Target, a DUF961 domain-containing protein from Clostridia (possibly a single domain of it): MEMTLMGLRPVKFQNKEGELIEGTTLYTAFEDKKGGVIGKKCEKFFANVDVELPTDLESGDKVEITFDYKGKIEYIDKI

Starting antibody Fv: VH: QVQLQQPGAELVQPGTSVRLSCKASGYTNELVYFHWVKQRPGQGLEWIGEIDAYDGETNYNEKFKTKATLTVDKSSSTAYMQLSSLTSEDSAVYYCTREDLYEDPGFYWGQGTLVTVSA VL: DIQMTQSPASLSASVGETVTITCRASGNLLFKLAWYQQKQGKSPQLLVYNIGNLEDGVPSRFSGSESGTQYSLKINSLQPEDFGSYYCQHVSVSSLTFGSGTKLELK

Predicted structure:
């Protein structure tokens, strides 16, 4: 799914089992004209550290995000 | 399992303010958001607003922007909602919820606080 | 803003029947659709998350599905403990949206 990256936040924390979790919160925007949204719909996603992020990803970049059947990010490509 | 502890009831007078608490057992991190939800007797669920548990940034349903003020105390893992200028229209159950962008399922509910506004 | 239209508003059914409750969304939910059951006097309880994933401990007679912008909760072989209210829920950046609810009454 094509989106505009609006921002990202690297995160590191311990989960409820005490495991160290690393990753990135992605703030995105995309067109959703069928949904009646004026402008772009915004969404936030968590990309686990095992999801390879494109090199030098910046705010404003166009990305292609692929989700698995559970709605988790599988991979992200810069367009 | 994350649990959200809310007081069972609050009896308050019109024109006053009340602050509702929601203490999360377990962890709070930069992927957690607290939401507050209103439910009047016999009615559906109405979103009030959210607060980022990490940095305290808030977003409100426009309907509640002047009614509710959300805060979080990160050291105690406690979210708060203050309701101001109480009227009978504010009598409802108020739920806190916890959204987690990492965990599945990523959404848990408190048991709710019954707020009764009466003279 | 995503709007969700939940139907029916109320439903009466017998034990053993199969019922379906629907939410039609005004836009793309990106898997962020959940179903809740609420018993009178209790908080909502999660049944299904991310469209079709069953919460632990929820009986397999519950299932969620999508078709286009329509999302469905199906209850196969209705049991007496299944009556109550049901809500669909969507969460996005800076908002949380609920369907209007369906009251399921046992005949």
């Amino acid at each position: 799914m094509e989106m505009t990256l609006m921002g990202l936040r690297p995160v590191k924390f311990q989960n409820k089992e005490g495991e160290l979790i690393e990753g990135t919160t992605l703030y995105t925007a995309f067109e959703d004209k069928k949904g009646g949204v004026i402008g772009k719909k915004c969404e936030k996603f968590f990309a686990n550290v095992d999801v390879e992020l494109p090199t030098d990803l910046e705010s404003g970049d166009k990305v292609e995000i692929t989700f698995d059947y559970k709605g988790k990010i599988e991979y992200i490509d810069k367009i | 399992q994350v649990q959200l502890q809310q007081p069972g009831a609050e009896l308050v007078q019109p024109g006053t303010s009340v602050r509702l608490s929601c203490k999360a057992s377990g962890y709070t991190n930069e992927l957690v958001y607290f939401h507050w939800v209103k439910q009047r007797p016999g009615q559906g669920l109405e979103w009030i607003g959210e607060i980022d548990a990490y940095d305290g940034e808030t977003n409100y349903n426009e309907k509640f922007k002047t009614k509710a003020t959300l805060t979080v105390d990160k050291s105690s893992s406690t979210a708060y909602m203050q309701l101001s200028s109480l009227t009978s229209e504010d009598s409802a159950v108020y739920y806190c919820t916890r959204e987690d962008l990492y965990e599945d399922p990523g959404f848990y509910w408190g048991q709710g606080t019954l707020v009764t506004v009466s003279a | 803003d995503i709007q969700m239209t939940q139907s029916p508003a109320s439903l009466s059914a017998s034990v053993g029947e199969t019922v379906t409750i629907t939410c039609r969304a005004s836009g793309n939910l990106l898997f962020k659709l959940a179903w809740y059951q609420q018993k009178q006097g209790k908080s909502p309880q999660l049944l299904v998350y991310n469209i079709g994933n069953l919460e632990d401990g929820v009986p397999s007679r519950f299932s969620g599905s999508e078709s286009g912008t329509q999302y469905s909760l199906k209850i196969n072989s209705l049991q007496p403990e299944d009556f109550g209210s049901y809500y669909c829920q969507h969460v996005s950046v800076s908002s949380l949206t609920f369907g209007s609810g369906t009251k399921l009454e046992l005949k």

The site lies mostly on target strands, where hydrophobic V11, F13, F45 and F46 sit among charged residues such as R9, E43 and K44, with lysine-rich loops alongside. Residues are numbered sequentially along each chain. All structures and effects described here come from a prediction model and may not reflect real binding. Each variant is compared with the incumbent, the best design so far.

What follows from heavy-chain L to A at position 31 (CDR-H1) with light-chain N to V at position 28 (CDR-L1)?

Prediction: The pair is neutral and is not kept. Alanine still touches target V11 but gives up the leucine's reach to F13 and F46. Valine preserves the hydrogen bonds to target D32 and K41, which use the binder's backbone. Salt bridges elsewhere are both gained and lost.

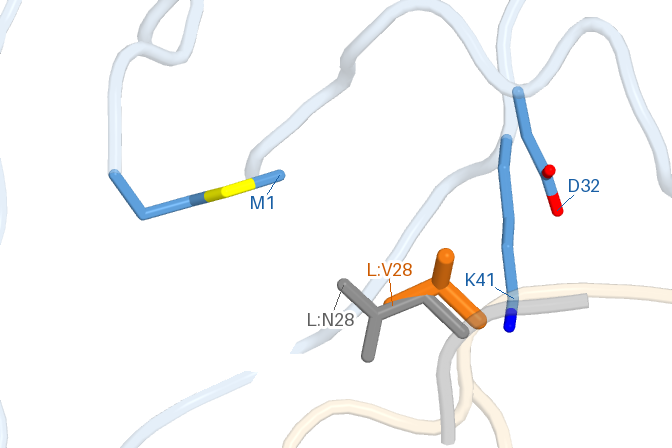
Light-chain N to V at position 28 near target M1, D32 and K41, with the old side chain gray, the new one orange and the target blue. The close-ups each come from a single predicted structure, whose polar contacts are dashed; a bond that most other predictions lack is treated as absent in the text.

How does light-chain G to N at position 52 (CDR-L2) fare?

Prediction: It makes no real difference, so the incumbent stays. Neither residue has a lasting contact with the target.

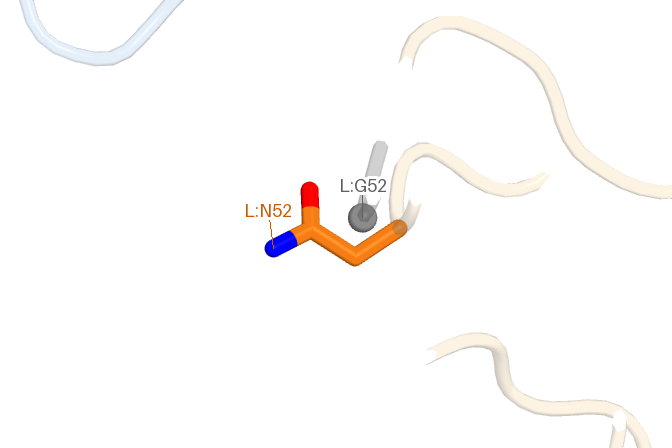
Light-chain G to N at position 52, with no target residue near enough to draw.

What about heavy-chain L to Y at position 31 with light-chain F to L at position 31 (CDR-L1)?

Prediction: The variant performs about like the incumbent and is set aside. The original leucine lies against target V11, F13 and F46, and the phenylalanine against F67 and G71. The variant's placement is too uncertain to say what replaces these contacts.

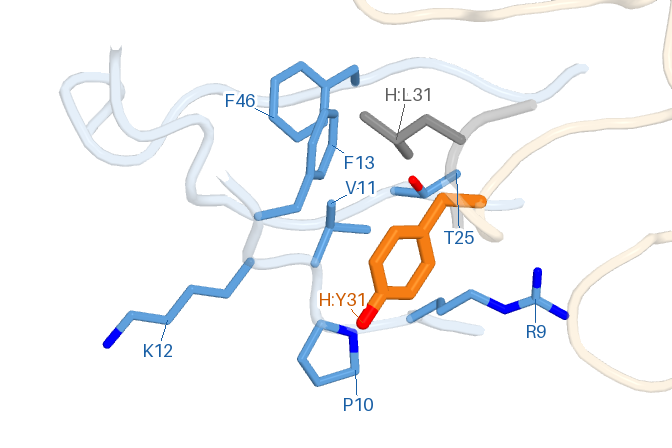
Heavy-chain L to Y at position 31, near target V11, F13 and F46.

What does heavy-chain Y to L at position 33 (CDR-H1) do?

Prediction: The effect is neutral, leaving the incumbent in place. The tyrosine hydrogen-bonds to target Y27 and rests against K44, while leucine makes no consistent contact. Those interactions appear dispensable.

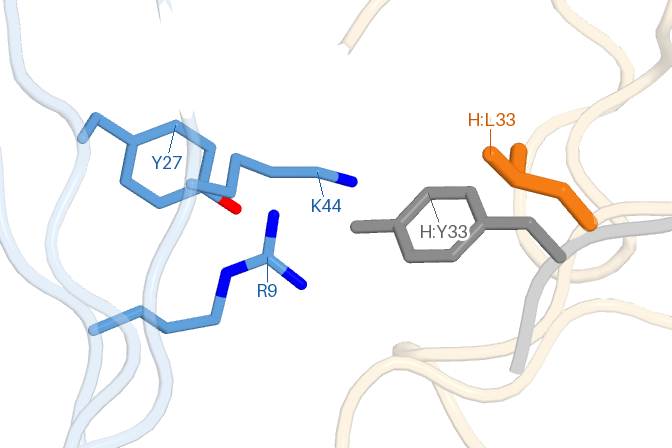
Heavy-chain Y to L at position 33, near target R9, Y27 and K44.

What happens with light-chain L to I at position 30 (CDR-L1)?

Prediction: Little changes, and leucine is retained. It sits against target M1, F30, E43 and F45, a largely hydrophobic patch. Isoleucine has similar size and chemistry, which may explain the tie, although its pose is unresolved.

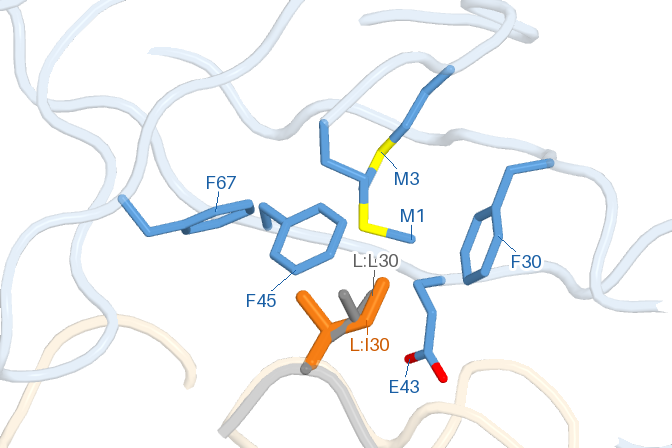
Light-chain L to I at position 30, near target M1, F30 and F45.

How does heavy-chain Y to F at position 102 (CDR-H3) combine with light-chain L to K at position 30?

Prediction: The pair is deleterious and is dropped. The tyrosine lies against target F13, I21 and F46, and phenylalanine removes only its hydroxyl. Lysine brings a charge to the hydrophobic patch around target F30, a plausible cost, but there is no reliable pose and the substitutions cannot be separated.

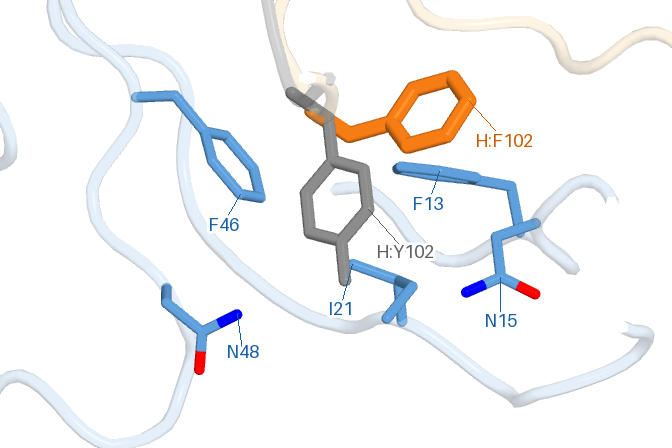
Heavy-chain Y to F at position 102, near target F13, I21 and F46.

What comes of heavy-chain L to D at position 31 with heavy-chain F to A at position 107 (CDR-H3)?

Prediction: This variant outperforms the incumbent in silico and replaces it. Aspartate keeps the contact with target V11 and trades F13 and F46 for a hydrogen bond to the K12 backbone. Position 107 has no regular target contact before or after. Heavy-chain V2, Y27 and R98 newly engage target Q14, while heavy-chain E30 loses its bond to R9. The heavy chain may be resettling along this strand, through either substitution or both.

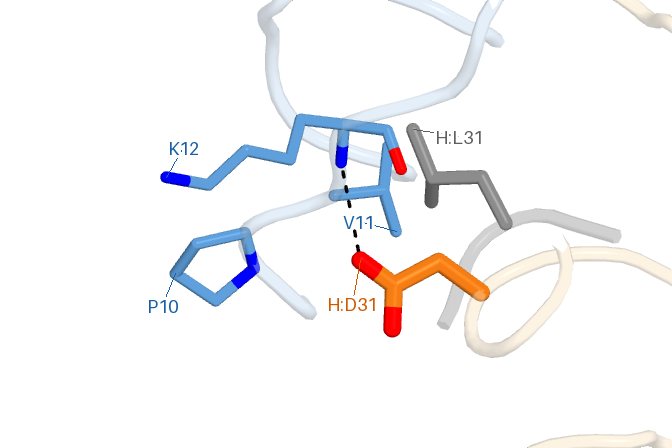
Heavy-chain L to D at position 31 near target P10, V11 and K12, with the old binder laid onto the new pose.

What about heavy-chain Y to Q at position 108 (CDR-H3) with light-chain L to Y at position 30?

Prediction: The variant is predicted to bind more weakly and is not kept. Heavy-chain Y108 lies against target N15 and K16 and hydrogen-bonds to the K16 backbone, whereas glutamine only grazes K16. The new light-chain tyrosine keeps the contacts with M1, F30 and F45. The loss at K16 is the more visible cost, though neither substitution is isolated.

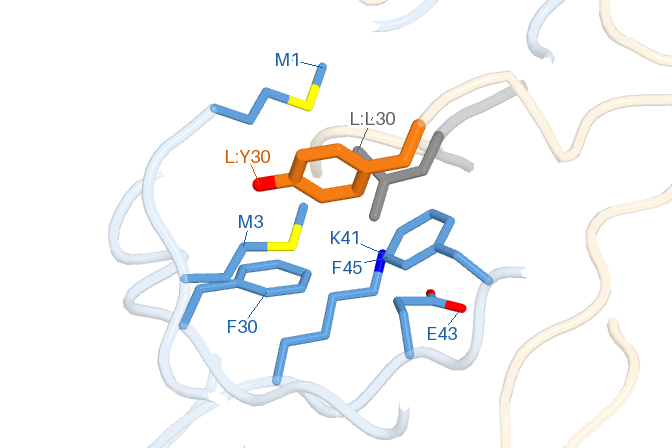
Light-chain L to Y at position 30, near target M1, F30 and F45.

What does heavy-chain Y to E at position 102 do?

Prediction: It is beneficial, and the variant becomes the incumbent. The tyrosine touches target F13, I21, F46 and N48. Glutamate keeps F13 and I21, and its backbone hydrogen-bonds to K72, while heavy-chain D104 loses a salt bridge to K16. The ring is evidently unnecessary, and a negative charge may suit the nearby lysines.

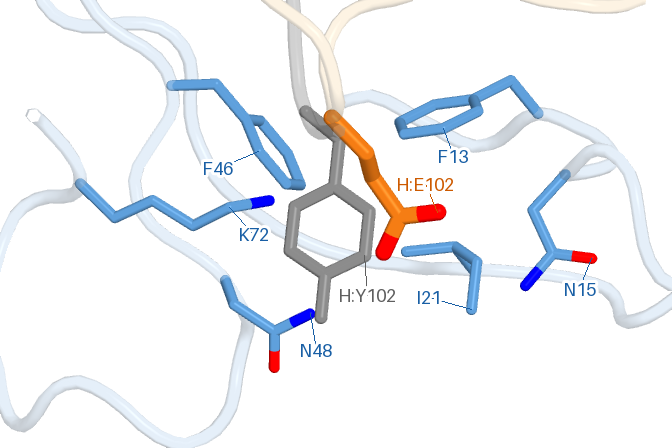
Heavy-chain Y to E at position 102, near target F13, I21 and K72.

How does heavy-chain L to I at position 101 (CDR-H3) fare with light-chain F to L at position 31?

Prediction: The pair is strongly deleterious and is discarded. Heavy-chain L101 rests on target F13 and F46, and light-chain F31 on F67 and G71, so hydrophobic contacts on both chains are at stake. No dependable pose emerges. The light-chain substitution appeared earlier in a neutral pair, which tentatively points to position 101.

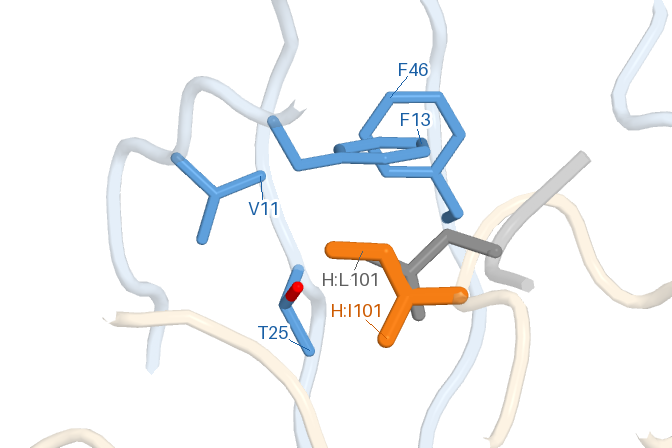
Heavy-chain L to I at position 101, near target V11, F13 and F46.

What follows from light-chain G to N at position 52 with light-chain V to S at position 91 (CDR-L3)?

Prediction: Tighter binding is expected, and both substitutions are carried forward. Asparagine now brushes target Y69 and K70, and serine, like valine, only skims E43. Heavy-chain E102 loses its bond to K72. These contacts do not explain the gain. The asparagine was neutral alone, but in an earlier design, so credit remains unassigned.

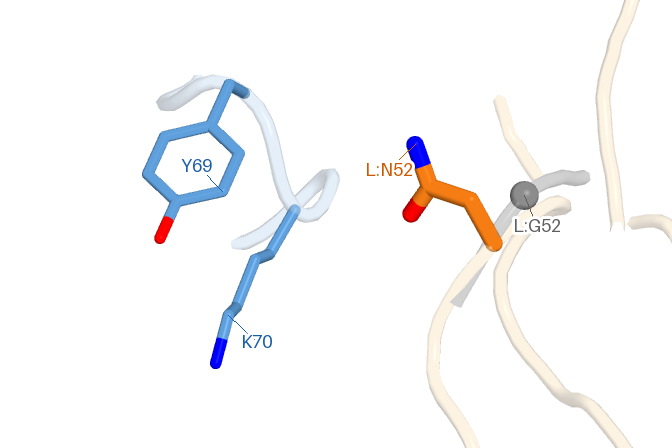
Light-chain G to N at position 52, near target Y69 and K70.

What happens with heavy-chain D to H at position 31 and heavy-chain Y to R at position 108?

Prediction: The variant underperforms in silico, so the incumbent stands. Histidine keeps target V11 and the K12 backbone and also reaches R9. Arginine still touches K16 but loses the tyrosine's hydrogen bond, and the salt bridge from heavy-chain E99 to target K44 disappears. Both substitutions shift charge in the positive direction near basic target residues, which may be unfavorable.

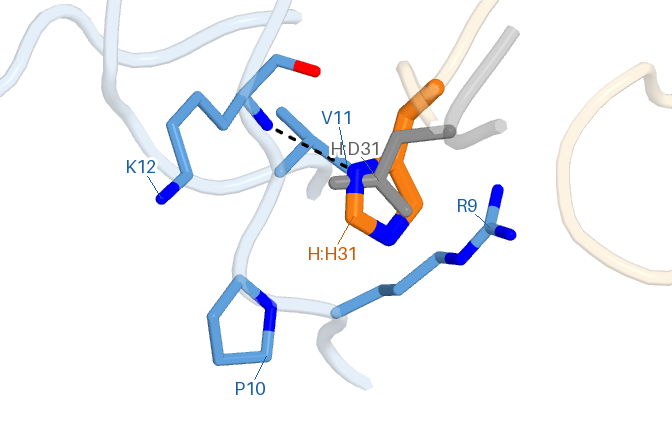
Heavy-chain D to H at position 31, near target R9, V11 and K12.

What about heavy-chain D to N at position 52 (CDR-H2) with heavy-chain L to F at position 101?

Prediction: Predicted binding is much weaker, and neither is kept. Uncharged asparagine forfeits the salt bridge to target R9. Phenylalanine touches V11, F13 and F46 as leucine does, but heavy-chain Y27 and D31 lose their hydrogen bonds to Q14 and K12. The missing charge, a bulkier ring displacing the neighboring loop, or both could be responsible.

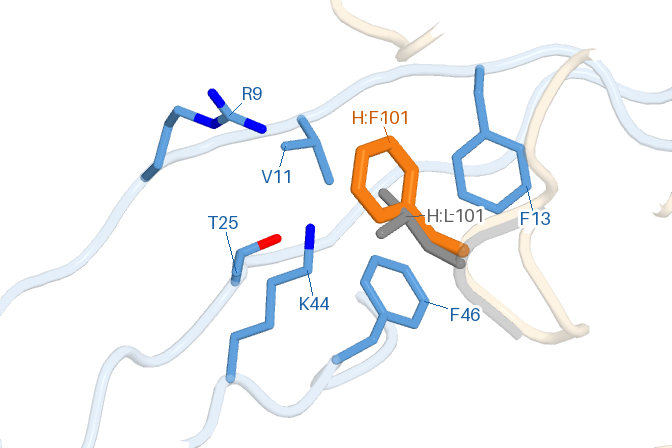
Heavy-chain L to F at position 101, near target V11, F13 and F46.

How does heavy-chain G to F at position 26 (CDR-H1) combine with heavy-chain L to I at position 101?

Prediction: This variant falls far below the incumbent in silico and is dropped. Glycine lightly touches target Q14, and phenylalanine finds no stable partner. Isoleucine keeps V11, F13 and F46, though heavy-chain D100 loses contact with F13. Such small changes hardly explain the loss. Branching near the backbone may fit poorly at position 101, or the loop may need glycine's flexibility at position 26.

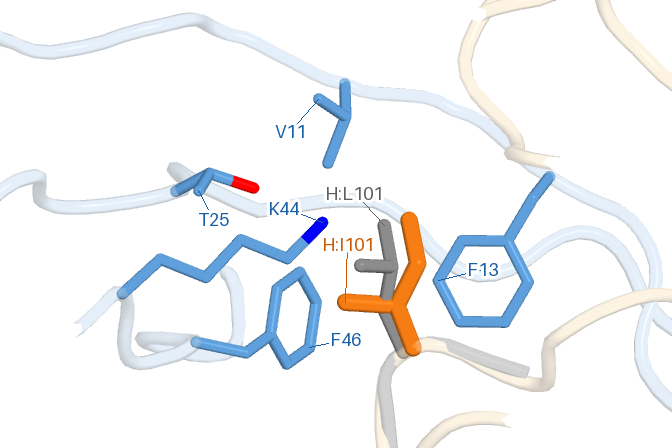
Heavy-chain L to I at position 101, near target V11, F13, K44 and F46.

What does heavy-chain Y to H at position 27 (CDR-H1) do?

Prediction: It is neutral, and tyrosine stays. Both residues hydrogen-bond to target Q14 through their backbone, so the choice of ring probably matters little.

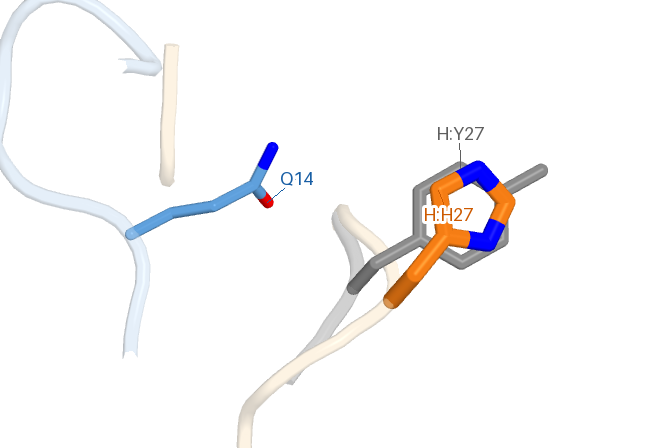
Heavy-chain Y to H at position 27, near target Q14.

What comes of light-chain S to A at position 91 with light-chain V to P at position 93 (CDR-L3)?

Prediction: The pair is deleterious and is not adopted. Position 91 stays at the fringe of target E43. Valine touches target Y27, C42, E43 and K44 and makes a backbone hydrogen bond to E43. Proline keeps only the packing against C42 and E43. Its lack of a backbone NH could explain the lost bond, though the alanine may also contribute.

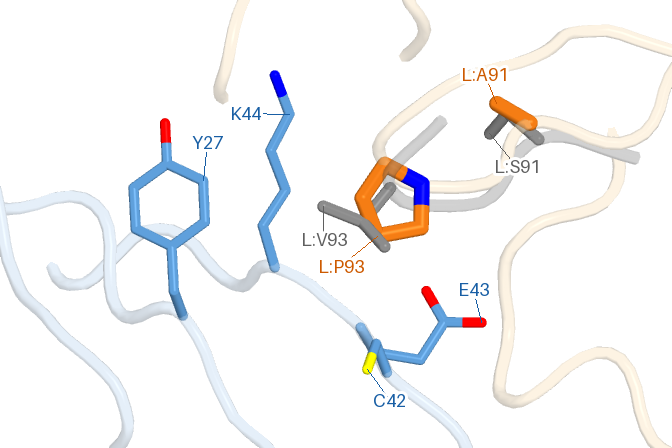
Light-chain V to P at position 93 and S to A at position 91, near target Y27, C42, E43 and K44.

The best design overall carries heavy-chain D31, E102 and A107 with light-chain N52 and S91. It far outperforms the start in silico, and its predicted interface is moderately confident.

Final Fv: VH: QVQLQQPGAELVQPGTSVRLSCKASGYTNEDVYFHWVKQRPGQGLEWIGEIDAYDGETNYNEKFKTKATLTVDKSSSTAYMQLSSLTSEDSAVYYCTREDLEEDPGAYWGQGTLVTVSA VL: DIQMTQSPASLSASVGETVTITCRASGNLLFKLAWYQQKQGKSPQLLVYNINNLEDGVPSRFSGSESGTQYSLKINSLQPEDFGSYYCQHSSVSSLTFGSGTKLELK

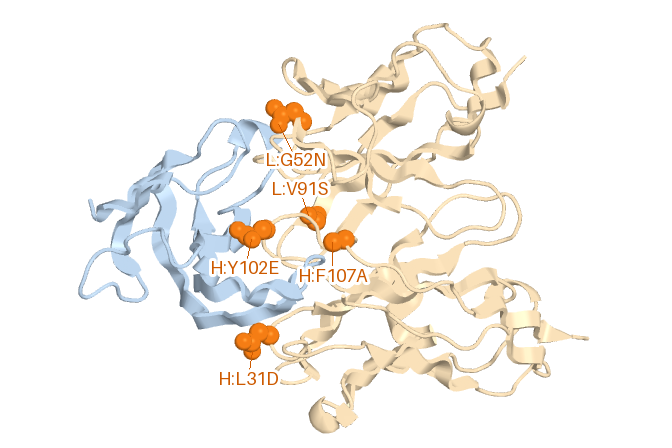
The final complex, with the target pale blue, the binder pale orange and the side chains that differ from the start as orange spheres.

For this target, the predictions favor hydrophobic contacts ringed by acidic and hydrogen-bonding groups. Heavy-chain L101 covers target V11, F13 and F46, and every variant replacing it does far worse, although each carries a second substitution. Light-chain position 30 suits leucine or isoleucine against target M1, F30 and F45, while light-chain F31 covers F67 and V93 lies along C42 to K44.

Around these, the favored heavy-chain residues are D31 at the target K12 backbone, D52 at R9, E99 at K44, and Y108 at K16. Glutamate beats tyrosine at heavy-chain position 102, the one gain traced to a single substitution, and in the final model it touches target I21 and F46 and hydrogen-bonds to N48. Heavy-chain positions 27 and 33 tolerate the changes tried.

On the evidence of paired substitutions, the predictions argue against reshaping heavy-chain L101, neutralizing heavy-chain D52, replacing heavy-chain Y108, adding positive charge near the target's basic or hydrophobic patches, and placing proline at light-chain position 93.